A minibinder against an alphaproteobacterial anti-sigma factor antagonist

The starting design was a 93-residue helical minibinder that rested its first and fourth helices against an anti-sigma factor antagonist from Alphaproteobacteria. All structures and binding effects here are model predictions, and experiments might show otherwise.

Target sequence: MAFEIDHTDEATILTLSGDINISSSSELRAALSKAPAERDLIIYSAELNYIDSSGVACLIMAYKQLAAAGAKVRLANPAAALMNVLKILKFDSLFSIEND

Starting design: DARLAFMFTTTIAAYNKMPFGDARADDLIDRMRRIATGDDDDAYAKFKKLLKELKKVVKKDGKLGKKKRAFIDQLDDLEELVEVLEELEEDDN

Co-folded model of the target and the binder:
Amino acid sequence: MAFEIDHTDEATILTLSGDINISSSSELRAALSKAPAERDLIIYSAELNYIDSSGVACLIMAYKQLAAAGAKVRLANPAAALMNVLKILKFDSLFSIEND
Amino acid sequence: DARLAFMFTTTIAAYNKMPFGDARADDLIDRMRRIATGDDDDAYAKFKKLLKELKKVVKKDGKLGKKKRAFIDQLDDLEELVEVLEELEEDDN
């Protein structure tokens, strides 16, 4: 499983792991499209090894959905695999990056 | 442009996994590679147009099911990324 989604009273929790590629991106896209847009999305990526453009597009889709409802996508101590791709694409400014 | 080159790498990896042979699709892939590695003024718009054309070619081939659908979804994802990049570039002008 390349990701897990959990729901709390205050936020949707997305945990990324392993490799996010074309086969797992379809499932991730479907799962994120079902997440409530009015709650923040918190992303943990400590176990993430790789993410491609398709995986980042899923996160951008979620960002646009949440922003339209006034919610934020928050990256909790994002792994290098995630931050490197976001910086290449210049999308790192769209997310709230929360480092310890 | 590093951003388009990264997007092209994702596209070619998915294309090579798909059992799909079409001369029009091969030509579009070559043109996308040239845009991604070049220094064209309108690179984002051209790359987006090529993504749309490639998606049309793949949809026209009704022989493939699941892998074709996944590839089309990926092309949709990449189009959206290009649109966001275009918006970010416009904020500085």
């Amino acid at each position: 499983m390349a990701f897990e989604i959990d729901h709390t009273d205050e936020a949707t929790i997305l945990t990324l792991s392993g490799d996010i590629n074309i086969s797992s991106s379809s499932e991730l896209r479907a799962a994120l499209s079902k997440a409530p847009a009015e709650r923040d999305l918190i992303i943990y990526s400590a176990e993430l090894n790789y993410i491609d453009s398709s995986g980042v597009a899923c996160l951008i889709m979620a960002y646009k959905q949440l922003a339209a409802a006034g919610a934020k996508v928050r990256l909790a101590n994002p792994a290098a695999a995630l931050m490197n791709v976001l910086k290449i694409l210049k999308f790192d400014s769209l997310f709230s990056i929360e480092n310890d | 442009d590093a951003r388009l080159a990264f997007m092209f790498t994702t596209t070619i990896a998915a294309y090579n996994k798909m059992p799909f042979g079409d001369a029009r699709a091969d030509d579009l892939i070559d043109r996308m590679r040239r845009i991604a590695t070049g220094d064209d003024d309108d690179a984002y718009a051209k790359f987006k147009k090529l993504l749309k054309e490639l998606k049309k070619v793949v949809k026209k081939d009704g022989k493939l099911g699941k892998k074709k659908r996944a590839f089309i979804d990926q092309l949709d994802d990449l189009e959206e990324l290009v649109e966001v990049l275009e918006e970010l570039e416009e904020d500085d002008n």

On binder helix 1, R3, F6 and M7 gathered around target L89, while T10 hydrogen-bonded to target S53. On helix 4, A70 and Q74 lay against target I22, D77 and E80 formed salt bridges with target R29 and K64, respectively, and L81, V84, L85 and L88 shared target F91. Each new design was made from, and compared with, the best one so far, called the working design. Residues not marked as the target's belong to the binder.

1. D73W and L88F, both in helix 4, were together predicted to be harmful. D73 had made no lasting target contact, whereas L88 had rested on target F91. With two bulky aromatics installed, no reliable binding pose emerged, so neither swap could be singled out. Both were dropped.

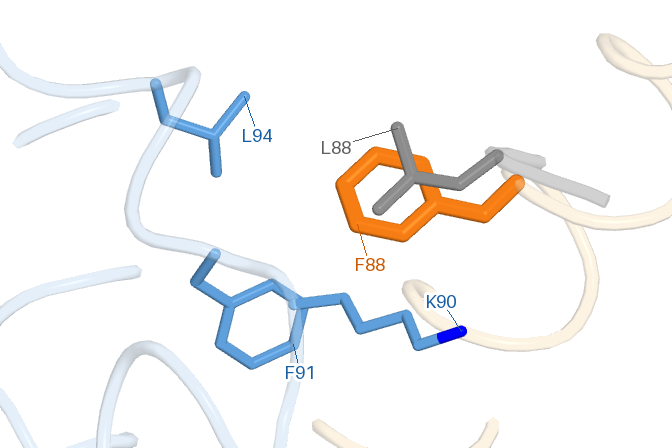
L88F near target K90, F91 and L94, with the old side chain gray, the new one orange and target residues blue. These views use one predicted model apiece and draw its polar contacts as dashes; the discussion ignores those that don't recur across predictions.

2. Combining T10V with L81R was predicted to be very harmful, and both were discarded. Valine lacked the hydroxyl that T10 could offer target S53, and arginine brought a charge where L81 had met target A57, I60 and F91. Either change could explain why the model found no convincing pose.

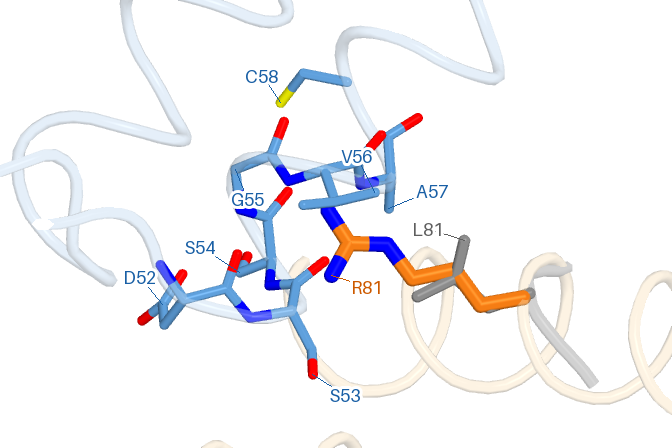
L81R laid onto the earlier design's pose, near target S53, V56 and A57.

3. The helix 1 swaps A2I and F6Y were predicted to be harmless. Y6 kept contact with target S53, V85 and L89, exchanged target D52 for I88, and hydrogen-bonded to the backbone of target I51. I2 lost alanine's faint touch on target I88. With no net gain, neither was kept.

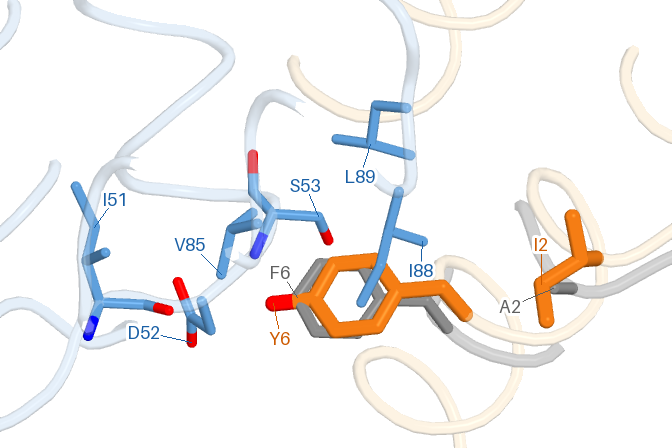
F6Y and A2I with target I51, S53, V85, I88 and L89.

4. M7I with A70K was also predicted to be harmless and left the working design unchanged. I7 gave up methionine's contact with target L89, and K70 traded packing on target I22 for a hydrogen bond to the backbone of target S23. T10 shifted its packing toward target I22, which A14 also reached. Gains and losses may have cancelled.

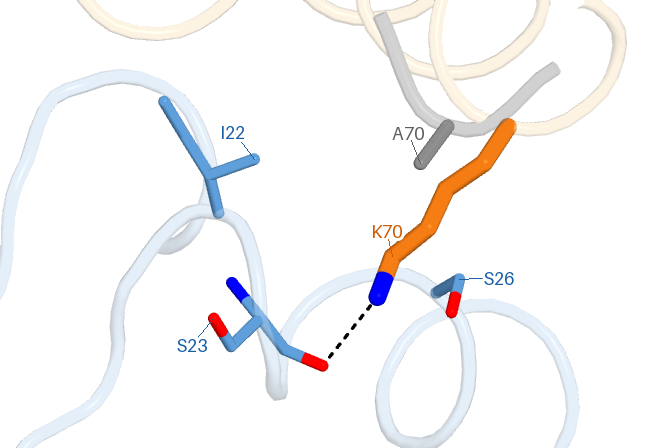
A70K beside target I22, S23 and S26.

5. For T10V paired with V84A, the prediction was harmful. The threonine hydroxyl was again removed, and alanine shortened a side chain that had covered target F91. The pose became uncertain and the pair was rejected. T10V had now appeared in two setbacks, though never alone.

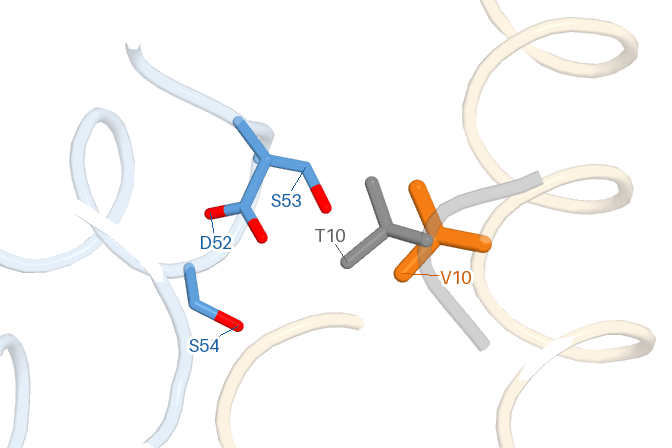
T10V beside target D52, S53 and S54.

6. N16R and L85I were predicted to be helpful, and both entered the working design. Position 16, in helix 1, had no stable target contact before or after, and I85 lay on target F91 as leucine had. R3 stopped packing against the like-charged target K90, which may have helped, but the contacts offered no clear explanation.

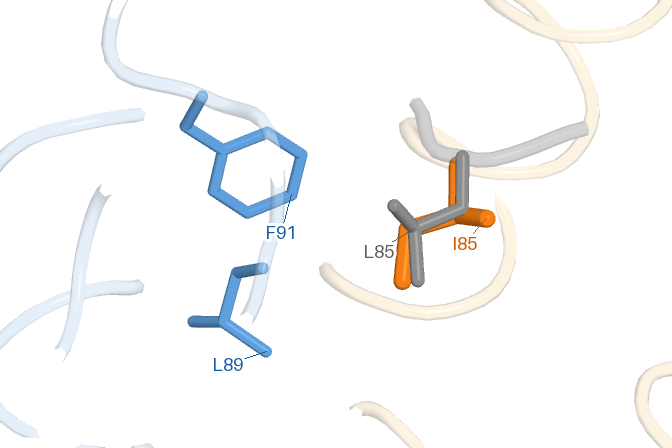
L85I with target L89 and F91.

7. The design carrying A2P and L88M was predicted to bind about as well as the working design, making the swaps harmless, and it was set aside. Proline only grazed target I88, like alanine before it. Methionine took over leucine's contact with target F91, suggesting that another flexible nonpolar side chain could serve there.

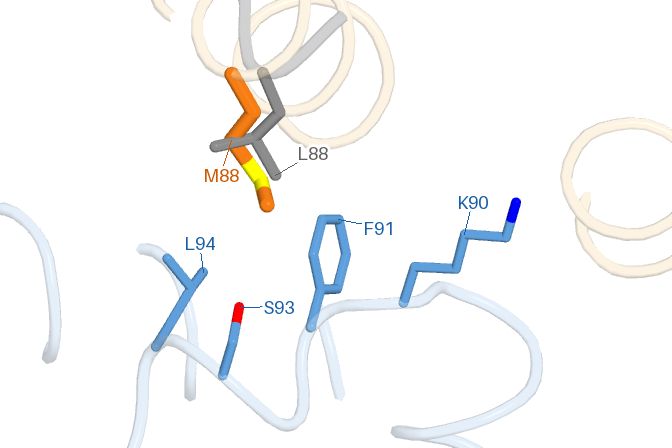
L88M near target K90, F91 and L94.

8. Together, D77G and L81Q were predicted to be harmful and were not retained. Glycine removed the side chain that had paired with target R29 and hydrogen-bonded to target S54. Glutamine put a polar amide where leucine had fitted against target V56, A57 and F91. No dependable pose remained to show which mattered.

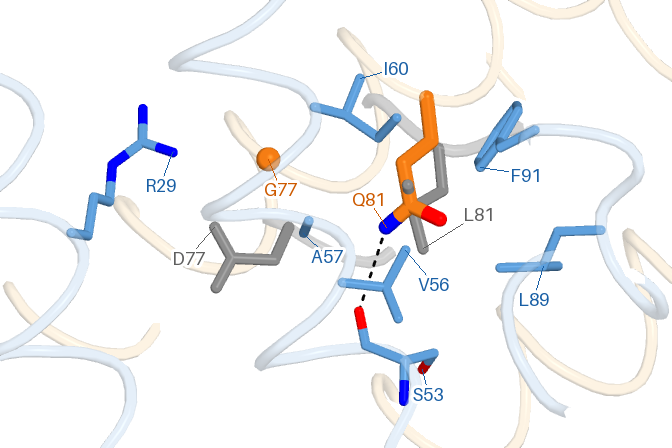
L81Q and D77G with target R29, V56, A57 and F91.

9. A14G with D77G was predicted to be harmless, and neither was adopted. Position 14 still just brushed target I22. The salt bridge to target R29 vanished, but K17 and F71 reached target I22, and D73 hydrogen-bonded to target S26. D77 thus seemed dispensable, making L81Q the likelier cause of the previous result.

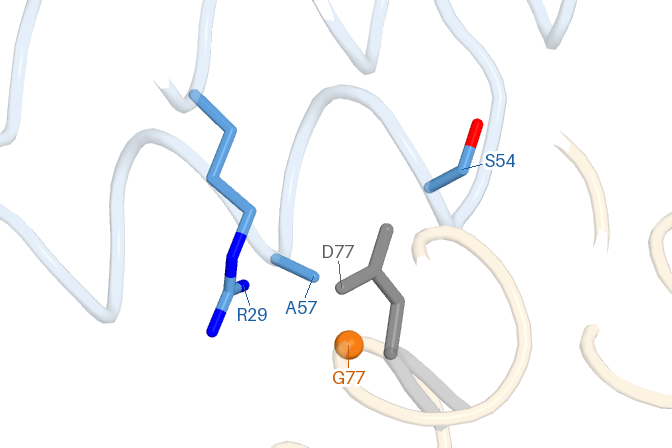
D77G facing target R29, S54 and A57.

10. Two helix 4 swaps, Q74L and L78H, were predicted to be helpful and were carried forward. In the working design, Q74 had contacted only target I22, and L78 had hardly reached target S53. Now L74 packed against target I22 and S54, while H78 both rested on and hydrogen-bonded to target S53. Matching a nonpolar side chain to the isoleucine and a polar one to the serine could each have contributed.

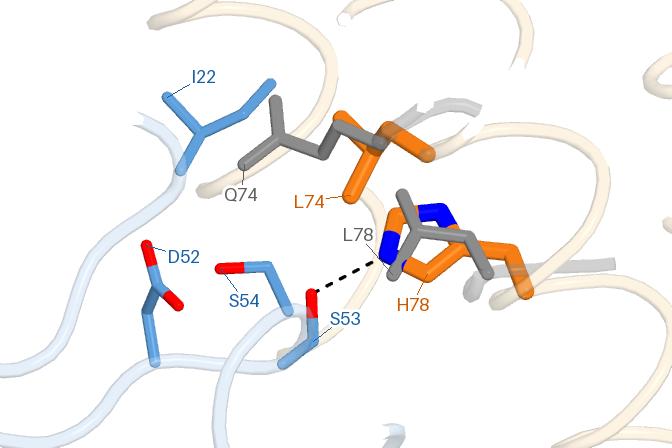
Q74L and L78H with target I22, S53 and S54.

11. Y44L and D77G made a pair predicted to be helpful, and the working design took both. Position 44, in helix 3, stayed clear of the target. G77 gave up the salt bridge to target R29 and scarcely met target A57, while L81 gained target V56 and R3 no longer sat close to target K90. Closer packing or less repulsion might have helped, but D77G had brought no gain in design 9, so the source remained unclear.

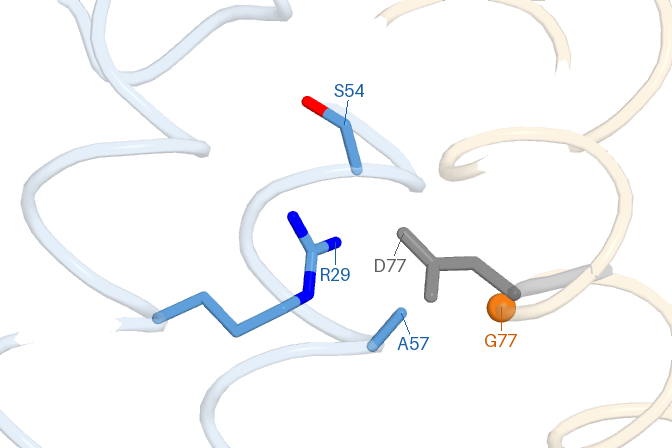
D77G alongside target R29, S54 and A57.

12. The prediction for L81R with I85L was very harmful; no credible pose was found, and both were dropped. Leucine at 85 had already sat on target F91 in the starting design, so suspicion fell on arginine. Its charge probably suited poorly the nonpolar patch of target V56, A57, I60 and F91 that L81 had occupied.

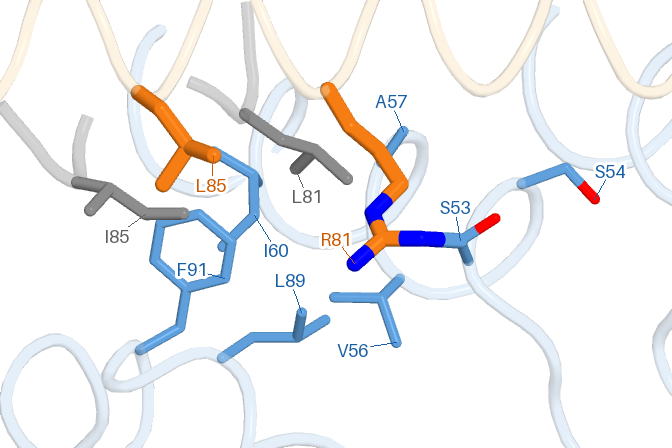
L81R and I85L with target V56, A57, I60 and F91.

13. R3K and I85P were likewise predicted to be very harmful and were abandoned. R3 had lain along target I88 and L89, and I85 on target F91, but the new design could not be placed with confidence. Lysine preserved the charge, whereas proline tends to break a helix, making I85P the more plausible cause.

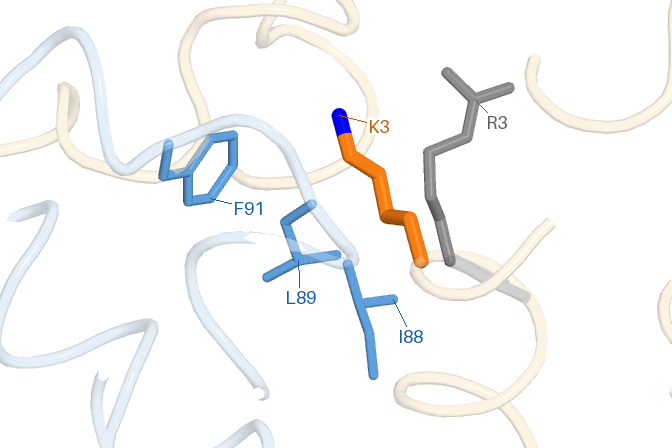
R3K laid onto the earlier design's pose, near target I88, L89 and F91.

14. Introducing A70K and E86Q in helix 4 was predicted to be harmless. Lysine leaned on target I22 as alanine had, presumably through its hydrocarbon stem, and position 86 made no persistent contact in either form. Neither swap was taken up.

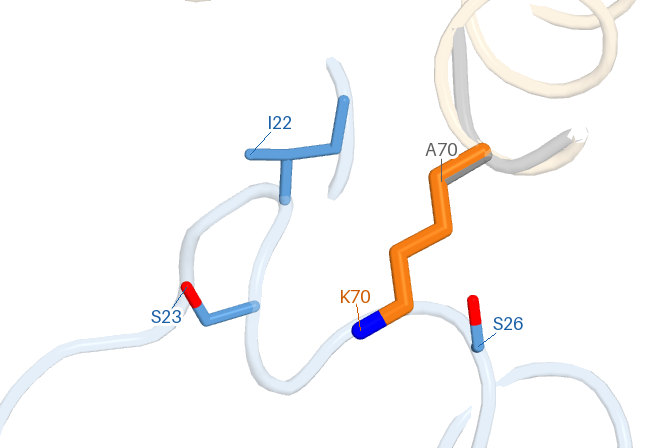
A70K near target I22, S23 and S26.

15. T10K plus L74I was predicted to be very harmful, and the working design stood. K10 formed a salt bridge with target D52 but lost threonine's hydrogen bonds to target S53 and its backbone. I74 kept target I22 but not S54, and A70 slipped off target I22. The new charge pair apparently could not offset these losses.

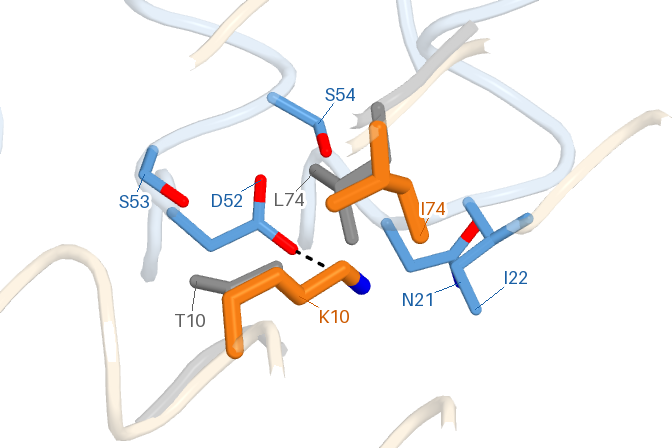
T10K and L74I with target I22, D52, S53 and S54.

16. L74I with L81V was predicted to be harmless and was not kept. I74 again lost target S54, so its tolerance here pointed toward T10K as the main problem in design 15. V81 held target A57 and F91 and exchanged target V56 and I60 for L89. A smaller side chain seemed acceptable there if it stayed nonpolar.

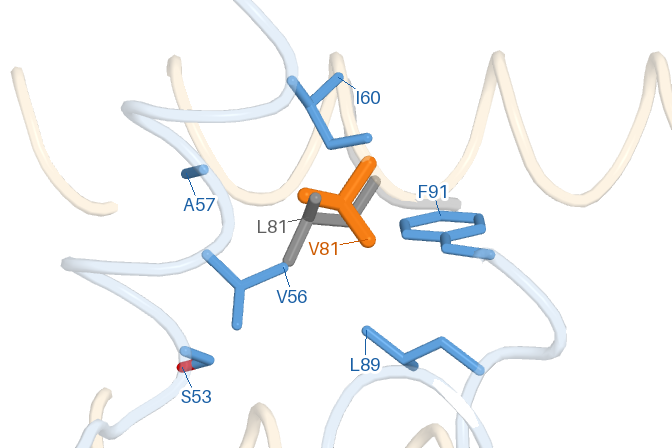
L81V with target V56, A57, I60, L89 and F91.

17. M7T and E80Y were jointly predicted to be very harmful, and both were rejected. Position 7 touched the target only lightly either way. Y80 packed against target I60, M61 and K64 but lost glutamate's salt bridge to that lysine, which paired with E87 instead. R3, F6 and L74 each lost a contact too. The missing charge at 80 was a plausible cause, though it was not isolated.

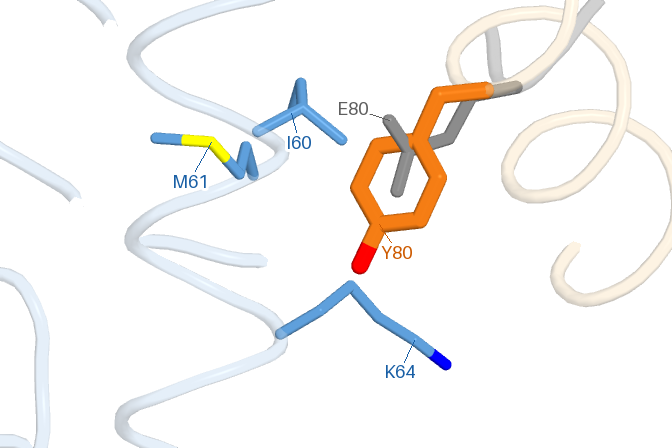
E80Y with target I60, M61 and K64.

18. A2P and F6V, in helix 1, were predicted to be helpful and joined the working design. Position 2 still only skimmed target I88. F6 had spanned target D52, S53, V56, V85 and L89, whereas V6 met just target I88 and L89. Since A2P had brought no gain in design 7, valine was the likelier contributor, although the reduced contacts did not explain the benefit.

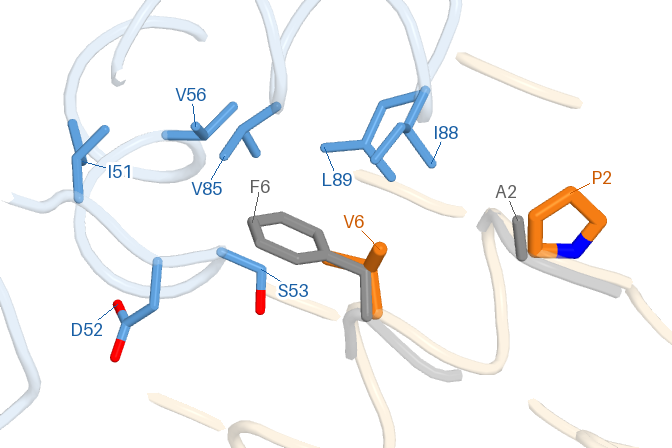
F6V and A2P with target D52, S53, V85, I88 and L89.

19. L74E with H78N was predicted to be very harmful, and neither was kept. E74 placed a charge against nonpolar target I22 and lost target S54. N78 retained a hydrogen bond to target S53 but not histidine's packing, and T10 lost its bond to that residue's backbone. A poorer fit around both target residues probably contributed.

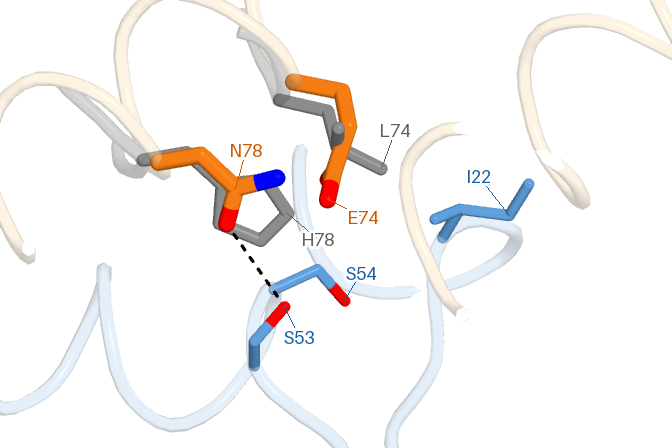
L74E and H78N with target I22, S53 and S54.

Design 18 was the best overall, carrying A2P, F6V, N16R, Y44L, Q74L, D77G, L78H and L85I. It was predicted to bind far better than the starting design, with a confidently modelled interface.

Final design: DPRLAVMFTTTIAAYRKMPFGDARADDLIDRMRRIATGDDDDALAKFKKLLKELKKVVKKDGKLGKKKRAFIDLLDGHEELVEVIEELEEDDN

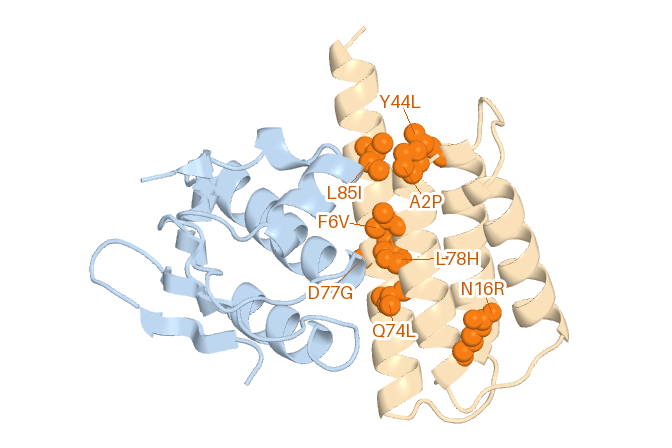
The final complex, with the target pale blue, the binder pale orange and side chains that differ from the start as orange spheres.

The predictions favored nonpolar cover for the target's hydrophobic surface: leucine or valine at 81 against target A57 and F91, with V84, I85 and leucine or methionine at 88 around the same ring. They also favored a compact valine at 6 against target I88 and L89, and leucine at 74 beside target I22, which A14 and A70 also touched. The favored polar contacts were hydrogen bonds from T10 and H78 to target S53 and a salt bridge from E80 to target K64, whereas the bridge to target R29 was dispensable. Because swaps came in pairs, individual roles remained inferences. On that basis, the predictions argued against charged or polar residues at 81, a negative charge at 74, proline at 85, and replacing T10 or E80, even with a side chain that made new contacts.